The surface covered by this minibinder lay on the large ribosomal subunit protein bL28 from Rhodopseudomonas palustris. It took in an exposed strand edge, a neighbouring loop and part of a helix, with hydrophobic side chains set among charged ones.

The target had this sequence: MSRRCELTAKGAQVGHKVSHSNIKTKRRFLPNLVNVTFLSDALGRPVRLRVSTNALKSVDHRGGLDGFLLKAKDAELSPKAVDIKRQIQKKKLTAELAALA

The 93-residue binder began with this one: SSEVIEVLIIILVENGLNFNLIIWRGEPIPIEVELNGIVYTMYKLKPYRDKDGNEYVPFRAQLSKDRVLVILVKVKDGKVIDAEMREADADDQ

Predicted starting complex, target first:
């Protein structure tokens, strides 16, 4: 159903064949999109998204979904990801205000 | 790492399995795998090394009291050099 990454602003996605160095050499297929459940510390709940494998690399590099979204520019994100980013920002602001009280 | 995650995806797809990666803080800590209509949870186990510098990263799901599904990823010099999936007796693990 979803042909687009639900994290990054990308067009339609198609899987591709890959070869990993030193794995017993076969042509292997890496799909462009995979279903992932991200556990968000800020939201306190799972976030289910279909994402590109490149987006997974970016999430891994930034240490998780929350860190990825907070560092990303809105222009780099899908509309769904921007909405999630705003929810995270709202939760963090609410928690900061509560801590000051 | 992302190379291990990619190889996991490849192996699961190669074996025709439906799956869901569960990622927390950039780490896949369980994987839900569907086999014959039943969803099992596959966990990453503690990696281990041999004397030749190979690192083995096991993932295991309990299928029944007696049976497990294992993916074993072999890493050398930071690169995946082998990966396989097999069903095994739980006592052998």
């Amino acid at each position: 159903m979803s042909r687009r990454c639900e994290l990054t602003a990308k067009g339609a996605q198609v899987g591709h064949k890959v070869s990993h160095s030193n794995i017993k050499t076969k042509r292997r297929f890496l799909p462009n999109l995979v279903n992932v459940t991200f556990l968000s510390d800020a939201l306190g709940r799972p976030v289910r998204l279909r994402v590109s494998t490149n987006a997974l690399k970016s999430v891994d590099h930034r240490g998780g979904l929350d860190g990825f979204l907070l560092k990303a520019k809105d222009a780099e994100l899908s509309p769904k990801a921007v909405d999630i980013k705003r929810q995270i920002q709202k939760k963090k602001l609410t928690a900061e205000l509560a801590a000051l009280a | 790492s992302s190379e291990v995650i990619e190889v996991l995806i490849i192996i699961l797809v190669e074996n025709g399995l439906n799956f869901n990666l569960i990622i927390w803080r950039g780490e896949p800590i369980p994987i839900e795998v569907e086999l014959n209509g039943i969803v099992y949870t596959m966990y990453k186990l503690k990696p281990y090394r041999d004397k030749d510098g190979n690192e083995y990263v096991p993932f295991r799901a309990q299928l029944s009291k007696d049976r497990v599904l294992v993916i074993l990823v072999k890493v050398k010099d930071g690169k995946v050099i082998d990966a396989e999936m097999r069903e095994a007796d739980a006592d052998d693990q």

All the structures and outcomes here were computed, and none was measured in an experiment.

At the outset, the binder's first strand ran alongside the target's V36 to L39, while its first helix rested on the target's L30, P31 and V34. Each step was compared with the working design, the best one up to that point.

The first step, P30->A with D82->E, was predicted to be strongly beneficial. Binder position 30, in the second strand, had no lasting target contact before or after. In the seventh strand, the longer glutamate formed a salt bridge with the target's K17, where aspartate had only grazed the target. The binder also shifted, and its E3 and E6 gained salt bridges to the target's R27. Neither replacement could be credited alone, and both entered the working design.

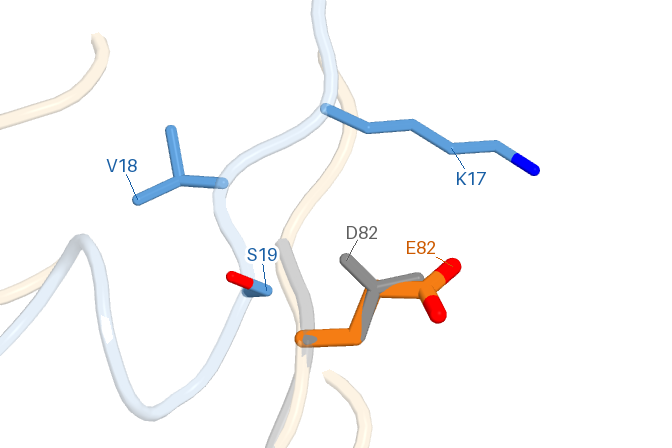
D82->E is shown near the target's K17, V18 and S19, with the old binder laid onto the new pose, the old side chain gray, the new one orange and target residues blue. Here and below, any dashes link polar atoms that lie close in one sampled model; the text counts only contacts that most of the models share.

Next came L21->Y and A83->W, a pair predicted to be strongly deleterious. In the first strand, tyrosine kept the backbone hydrogen bonds to the target's N35 and T37 and added packing on V36. Position 83, however, lost its backbone bond to the target's V18, and the binder moved. The bulky tryptophan may have fitted poorly in the seventh strand.

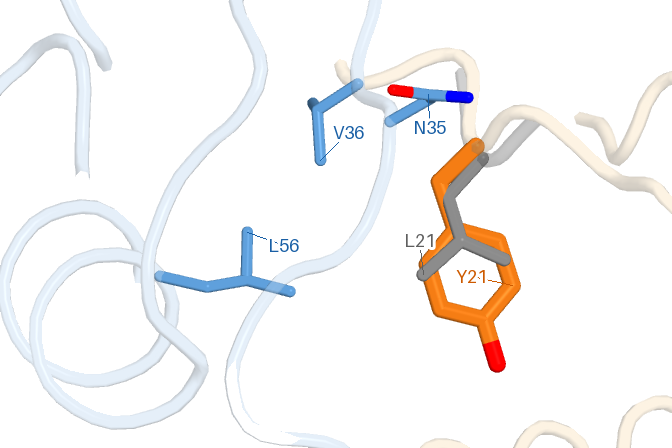
L21->Y is shown with the target's N35, V36 and L56.

In the first helix, I5->V with E6->I was predicted to be neutral. Position 5 remained marginal. Isoleucine at 6 gave up salt bridges to the target's R27 and K57 but still lay against L30 and K57, suggesting that the charge was dispensable.

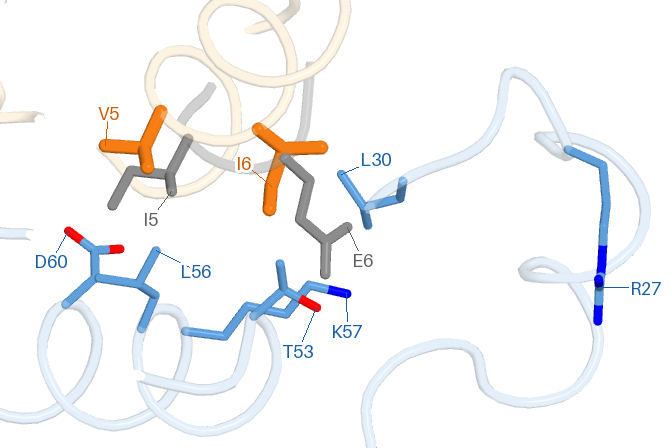
E6->I and I5->V appear with the target's R27, L30, T53, L56, K57 and D60.

For L21->F with M85->F, the prediction was also neutral. Both positions kept their backbone bonds, and the rings added packing on the target's V36 and V14, respectively. An aromatic residue could therefore fit at 21, which pointed to the tryptophan or the tyrosine hydroxyl as the earlier difficulty.

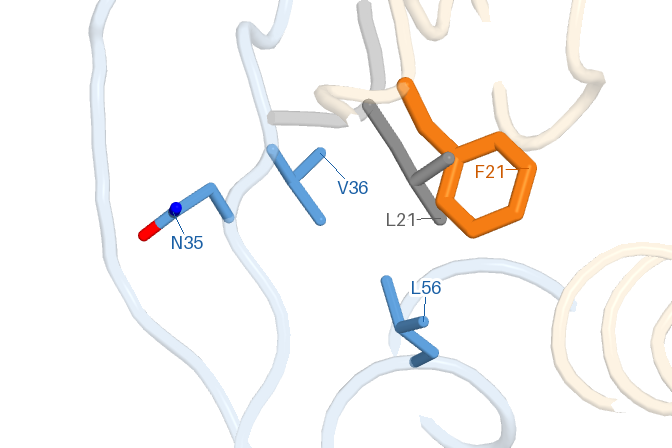
L21->F is shown beside the target's N35, V36 and L56.

E6->L and E87->D together were predicted to be neutral. In a shifted pose, leucine lay against the target's T53 and K57, without glutamate's salt bridges or its contact with L30. Position 87, in the seventh strand, lost only a glancing contact. Again the helix seemed able to do without an acid at 6.

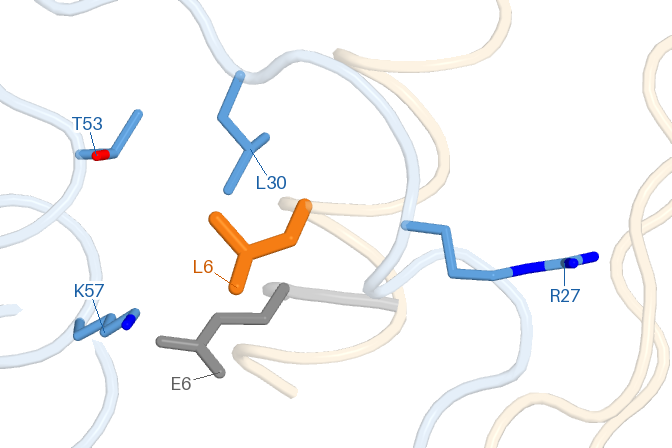
E6->L appears with the target's R27, L30, T53 and K57.

The step combining E3->W and E14->S, both in the first helix, came out neutral in the prediction. Tryptophan stacked against the target's R27 in place of a salt bridge, while the short serine lost the bridge to K26 and packing on H16. Such exposed ion pairs compete with water and may have contributed little.

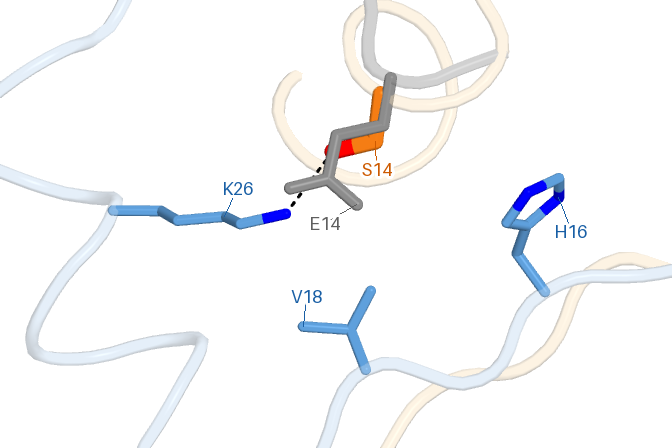
E14->S is shown with the target's H16, V18 and K26.

In the seventh strand, I81->V with E82->D was predicted to be neutral. Position 81 lost its backbone bond to the target's H20, and position 82 its salt bridge to K17. That bridge was thus unlikely to explain the first step's gain by itself.

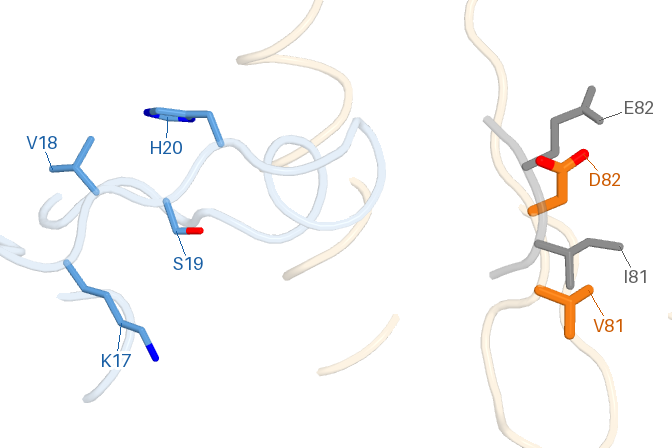
E82->D and I81->V appear near the target's K17, V18, S19 and H20.

I23->K with E84->D was predicted to be beneficial. In the first strand, lysine kept the backbone bonds to the target's T37 and L39 and the packing on V36, traded F38 for L56, and formed a salt bridge with D60. Its hydrocarbon stem and charged tip plausibly suited a hydrophobic patch with an acid at its rim. Position 84 lost its contact with the target's K17, so the lysine was the likelier contributor, though it was not tested alone. Both replacements were carried into the working design.

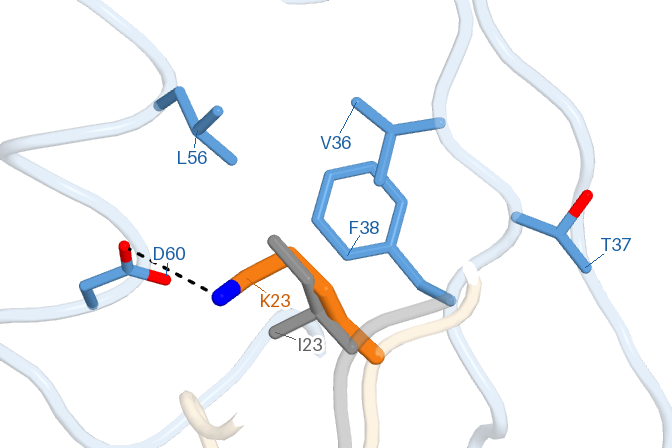
I23->K is shown with the target's V36, T37, F38, L56 and D60.

The prediction for F19->S with G26->S was strongly deleterious. Serine in the loop at 26 gained a hydrogen bond to the backbone of the target's D60, and position 19, in the first strand, had hardly touched the target anyway. The binder's L21 lost its packing on the target's V36, but the contacts did little to explain so large a decline. Phenylalanine may have supported the fold, or the loop may have needed glycine's flexibility.

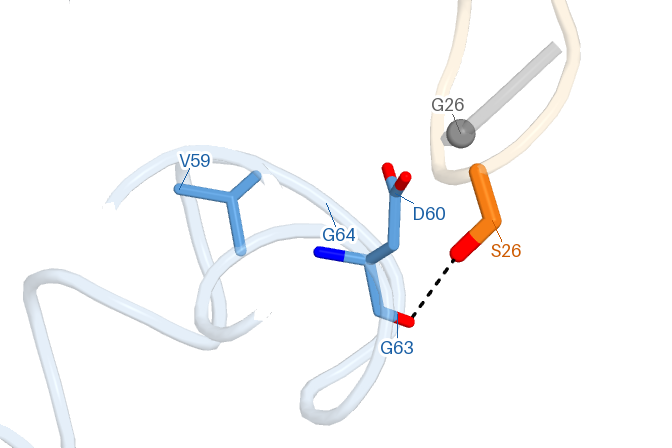
G26->S appears near the target's V59, D60, G63 and G64.

S2->R and W24->M were predicted to be deleterious as a pair. Arginine in the first helix gained packing on the target's K57 and a hydrogen bond to H61. Methionine in the first strand still covered the target's L39 but had no counterpart to the indole NH that bonded to D41, a possible reason for the loss.

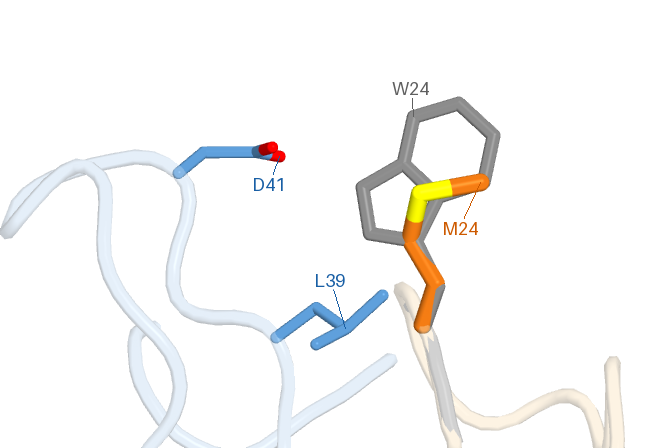
W24->M is shown with the target's L39 and D41.

Within the first strand, F19->L with N20->E was predicted to be strongly deleterious. Position 19 stayed peripheral. Glutamate gained a salt bridge to the target's R48 and kept a hydrogen bond to T37, but lost asparagine's bonds to the backbone of V36 and T37. An amide can donate hydrogen bonds where a carboxylate cannot, which may have mattered, although this step also removed the phenylalanine again.

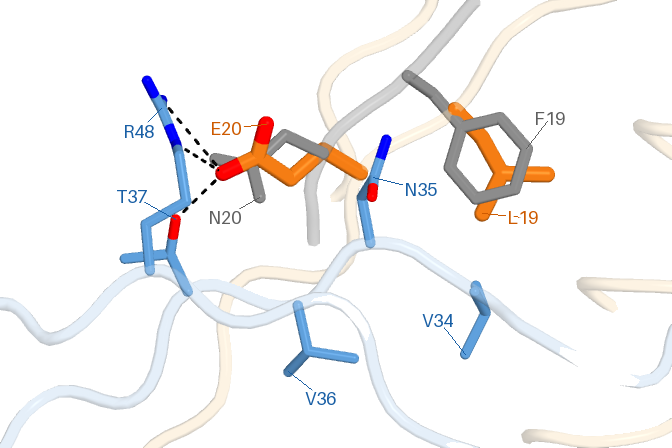
N20->E and F19->L appear with the target's V34, N35, V36, T37 and R48.

With V13->W and I22->S, the predicted effect was strongly deleterious. Tryptophan in the helix lay on the target's P31, as valine had, while serine in the strand lost the packing on L39. The binder shifted, and its N20 lost a bond to the backbone of the target's V36. Either crowding at 13 or the missing hydrophobic side chain at 22 could have been responsible.

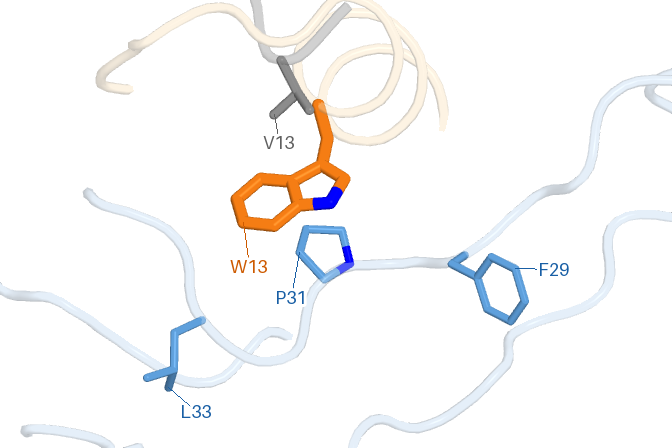
V13->W is shown near the target's F29, P31 and L33.

N20->A combined with K23->I was predicted to be strongly deleterious. The binder moved, and neither position held a stable contact, so asparagine's hydrogen bonds and lysine's backbone pairing and bridge to the target's D60 were all gone. Isoleucine had paired well at 23 before, suggesting that the strand could not spare both polar anchors at once.

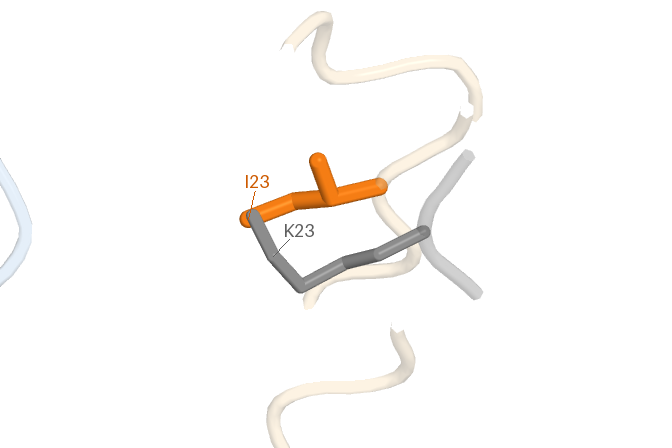
K23->I is shown with the old binder laid onto the new pose and no target residue close enough to draw.

L21->Q with R25->L was likewise predicted to be strongly deleterious. In the altered pose, position 21 lost its backbone bonds to the target's N35 and T37 and its packing on V36, while loop position 25 lost its salt bridge to D41. A polar glutamine probably suited the hydrophobic site poorly, and leucine offered the acid no countercharge.

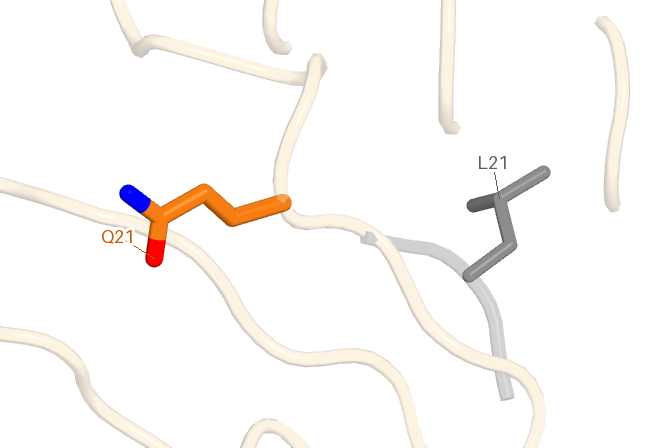
L21->Q is shown with the old binder laid onto the new pose and no target residue within drawing range.

Pairing N20->A with W24->R was predicted to be deleterious. Alanine touched only the target's N35 and lost all of asparagine's hydrogen bonds. Arginine still lay on the target's L39 and formed a salt bridge with D41. The decline was smaller than when alanine accompanied K23->I, consistent with the lysine helping to hold the strand.

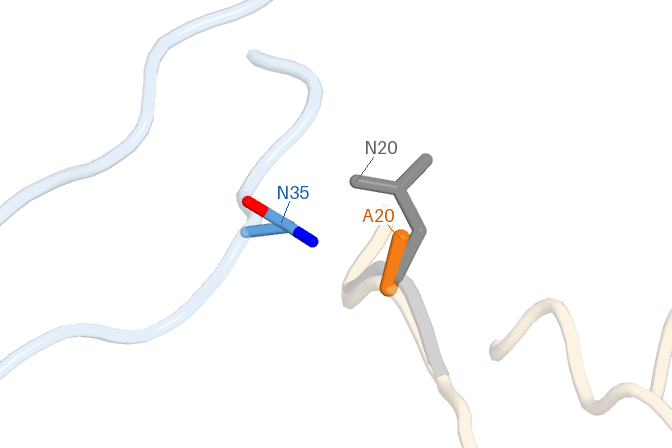
N20->A appears beside the target's N35, with the old binder laid onto the new pose.

For N20->V with E32->S, the prediction was strongly deleterious. No reliable pose emerged, so new contacts could not be assigned. The binder's E32, in the second strand, had only brushed the target's R48, making the loss of asparagine's hydrogen bonds the more plausible cause.

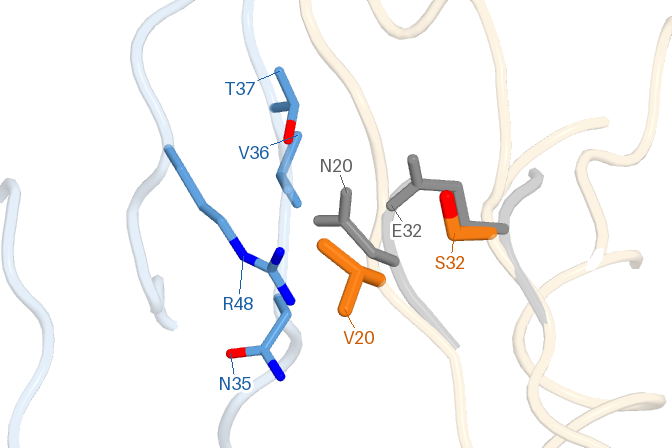
N20->V and E32->S are shown with the target's N35, V36, T37 and R48, with the variant laid onto the earlier design's pose.

I22->L and K23->R, both conservative, were together predicted to be deleterious. Arginine kept lysine's contacts, including the bridge to the target's D60, and added F38. Leucine lay against the target's T37 instead of L39. As with serine at 22, losing L39 may have been costly, though the arginine could not be excluded.

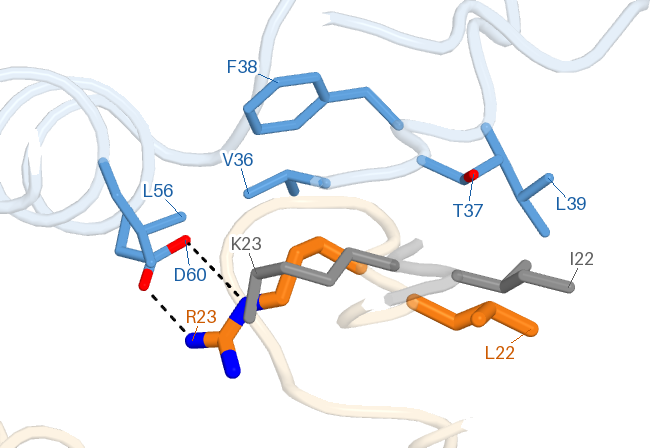
K23->R and I22->L appear with the target's V36, T37, F38, L39, L56 and D60.

The best design overall carried I23->K, P30->A, D82->E and E84->D. It was predicted to be far better than the start, with a confidently modelled interface.

Its sequence was: SSEVIEVLIIILVENGLNFNLIKWRGEPIAIEVELNGIVYTMYKLKPYRDKDGNEYVPFRAQLSKDRVLVILVKVKDGKVIEADMREADADDQ

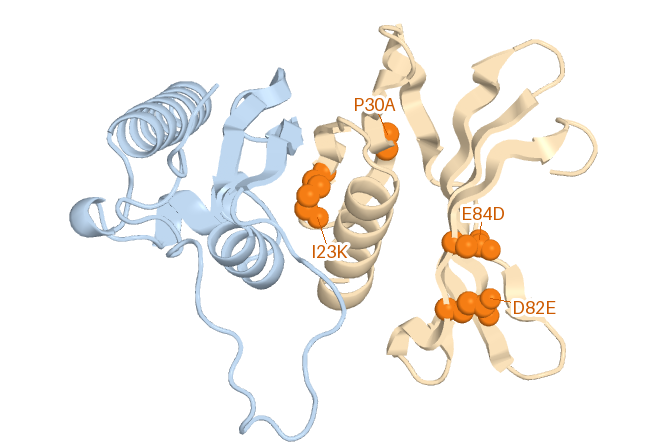
The whole final complex is shown with the target pale blue, the binder pale orange and side chains that differ from the start as orange spheres.

The predictions favored a binder strand paired with the target's N35, T37 and L39, with the caveat that replacements were always tested in pairs. Along that strand, they favored asparagine at 20 for hydrogen bonds to the target's V36 and T37, leucine or phenylalanine at 21 against V36, and isoleucine at 22 against L39. Lysine at 23 reached across the target's L56 to D60, while tryptophan at 24 and arginine at 25 engaged D41. In the helix, the binder's aliphatic I9 and V13 covered the patch around the target's P31, whereas the acids at 3, 6 and 14 appeared replaceable.

The predictions argued against giving up the amide at 20, making 21 or 22 polar, or adding tryptophan at 13 or 83. They also called for caution at the binder's F19 and G26, where sparse target contact was no assurance that a residue could be changed freely.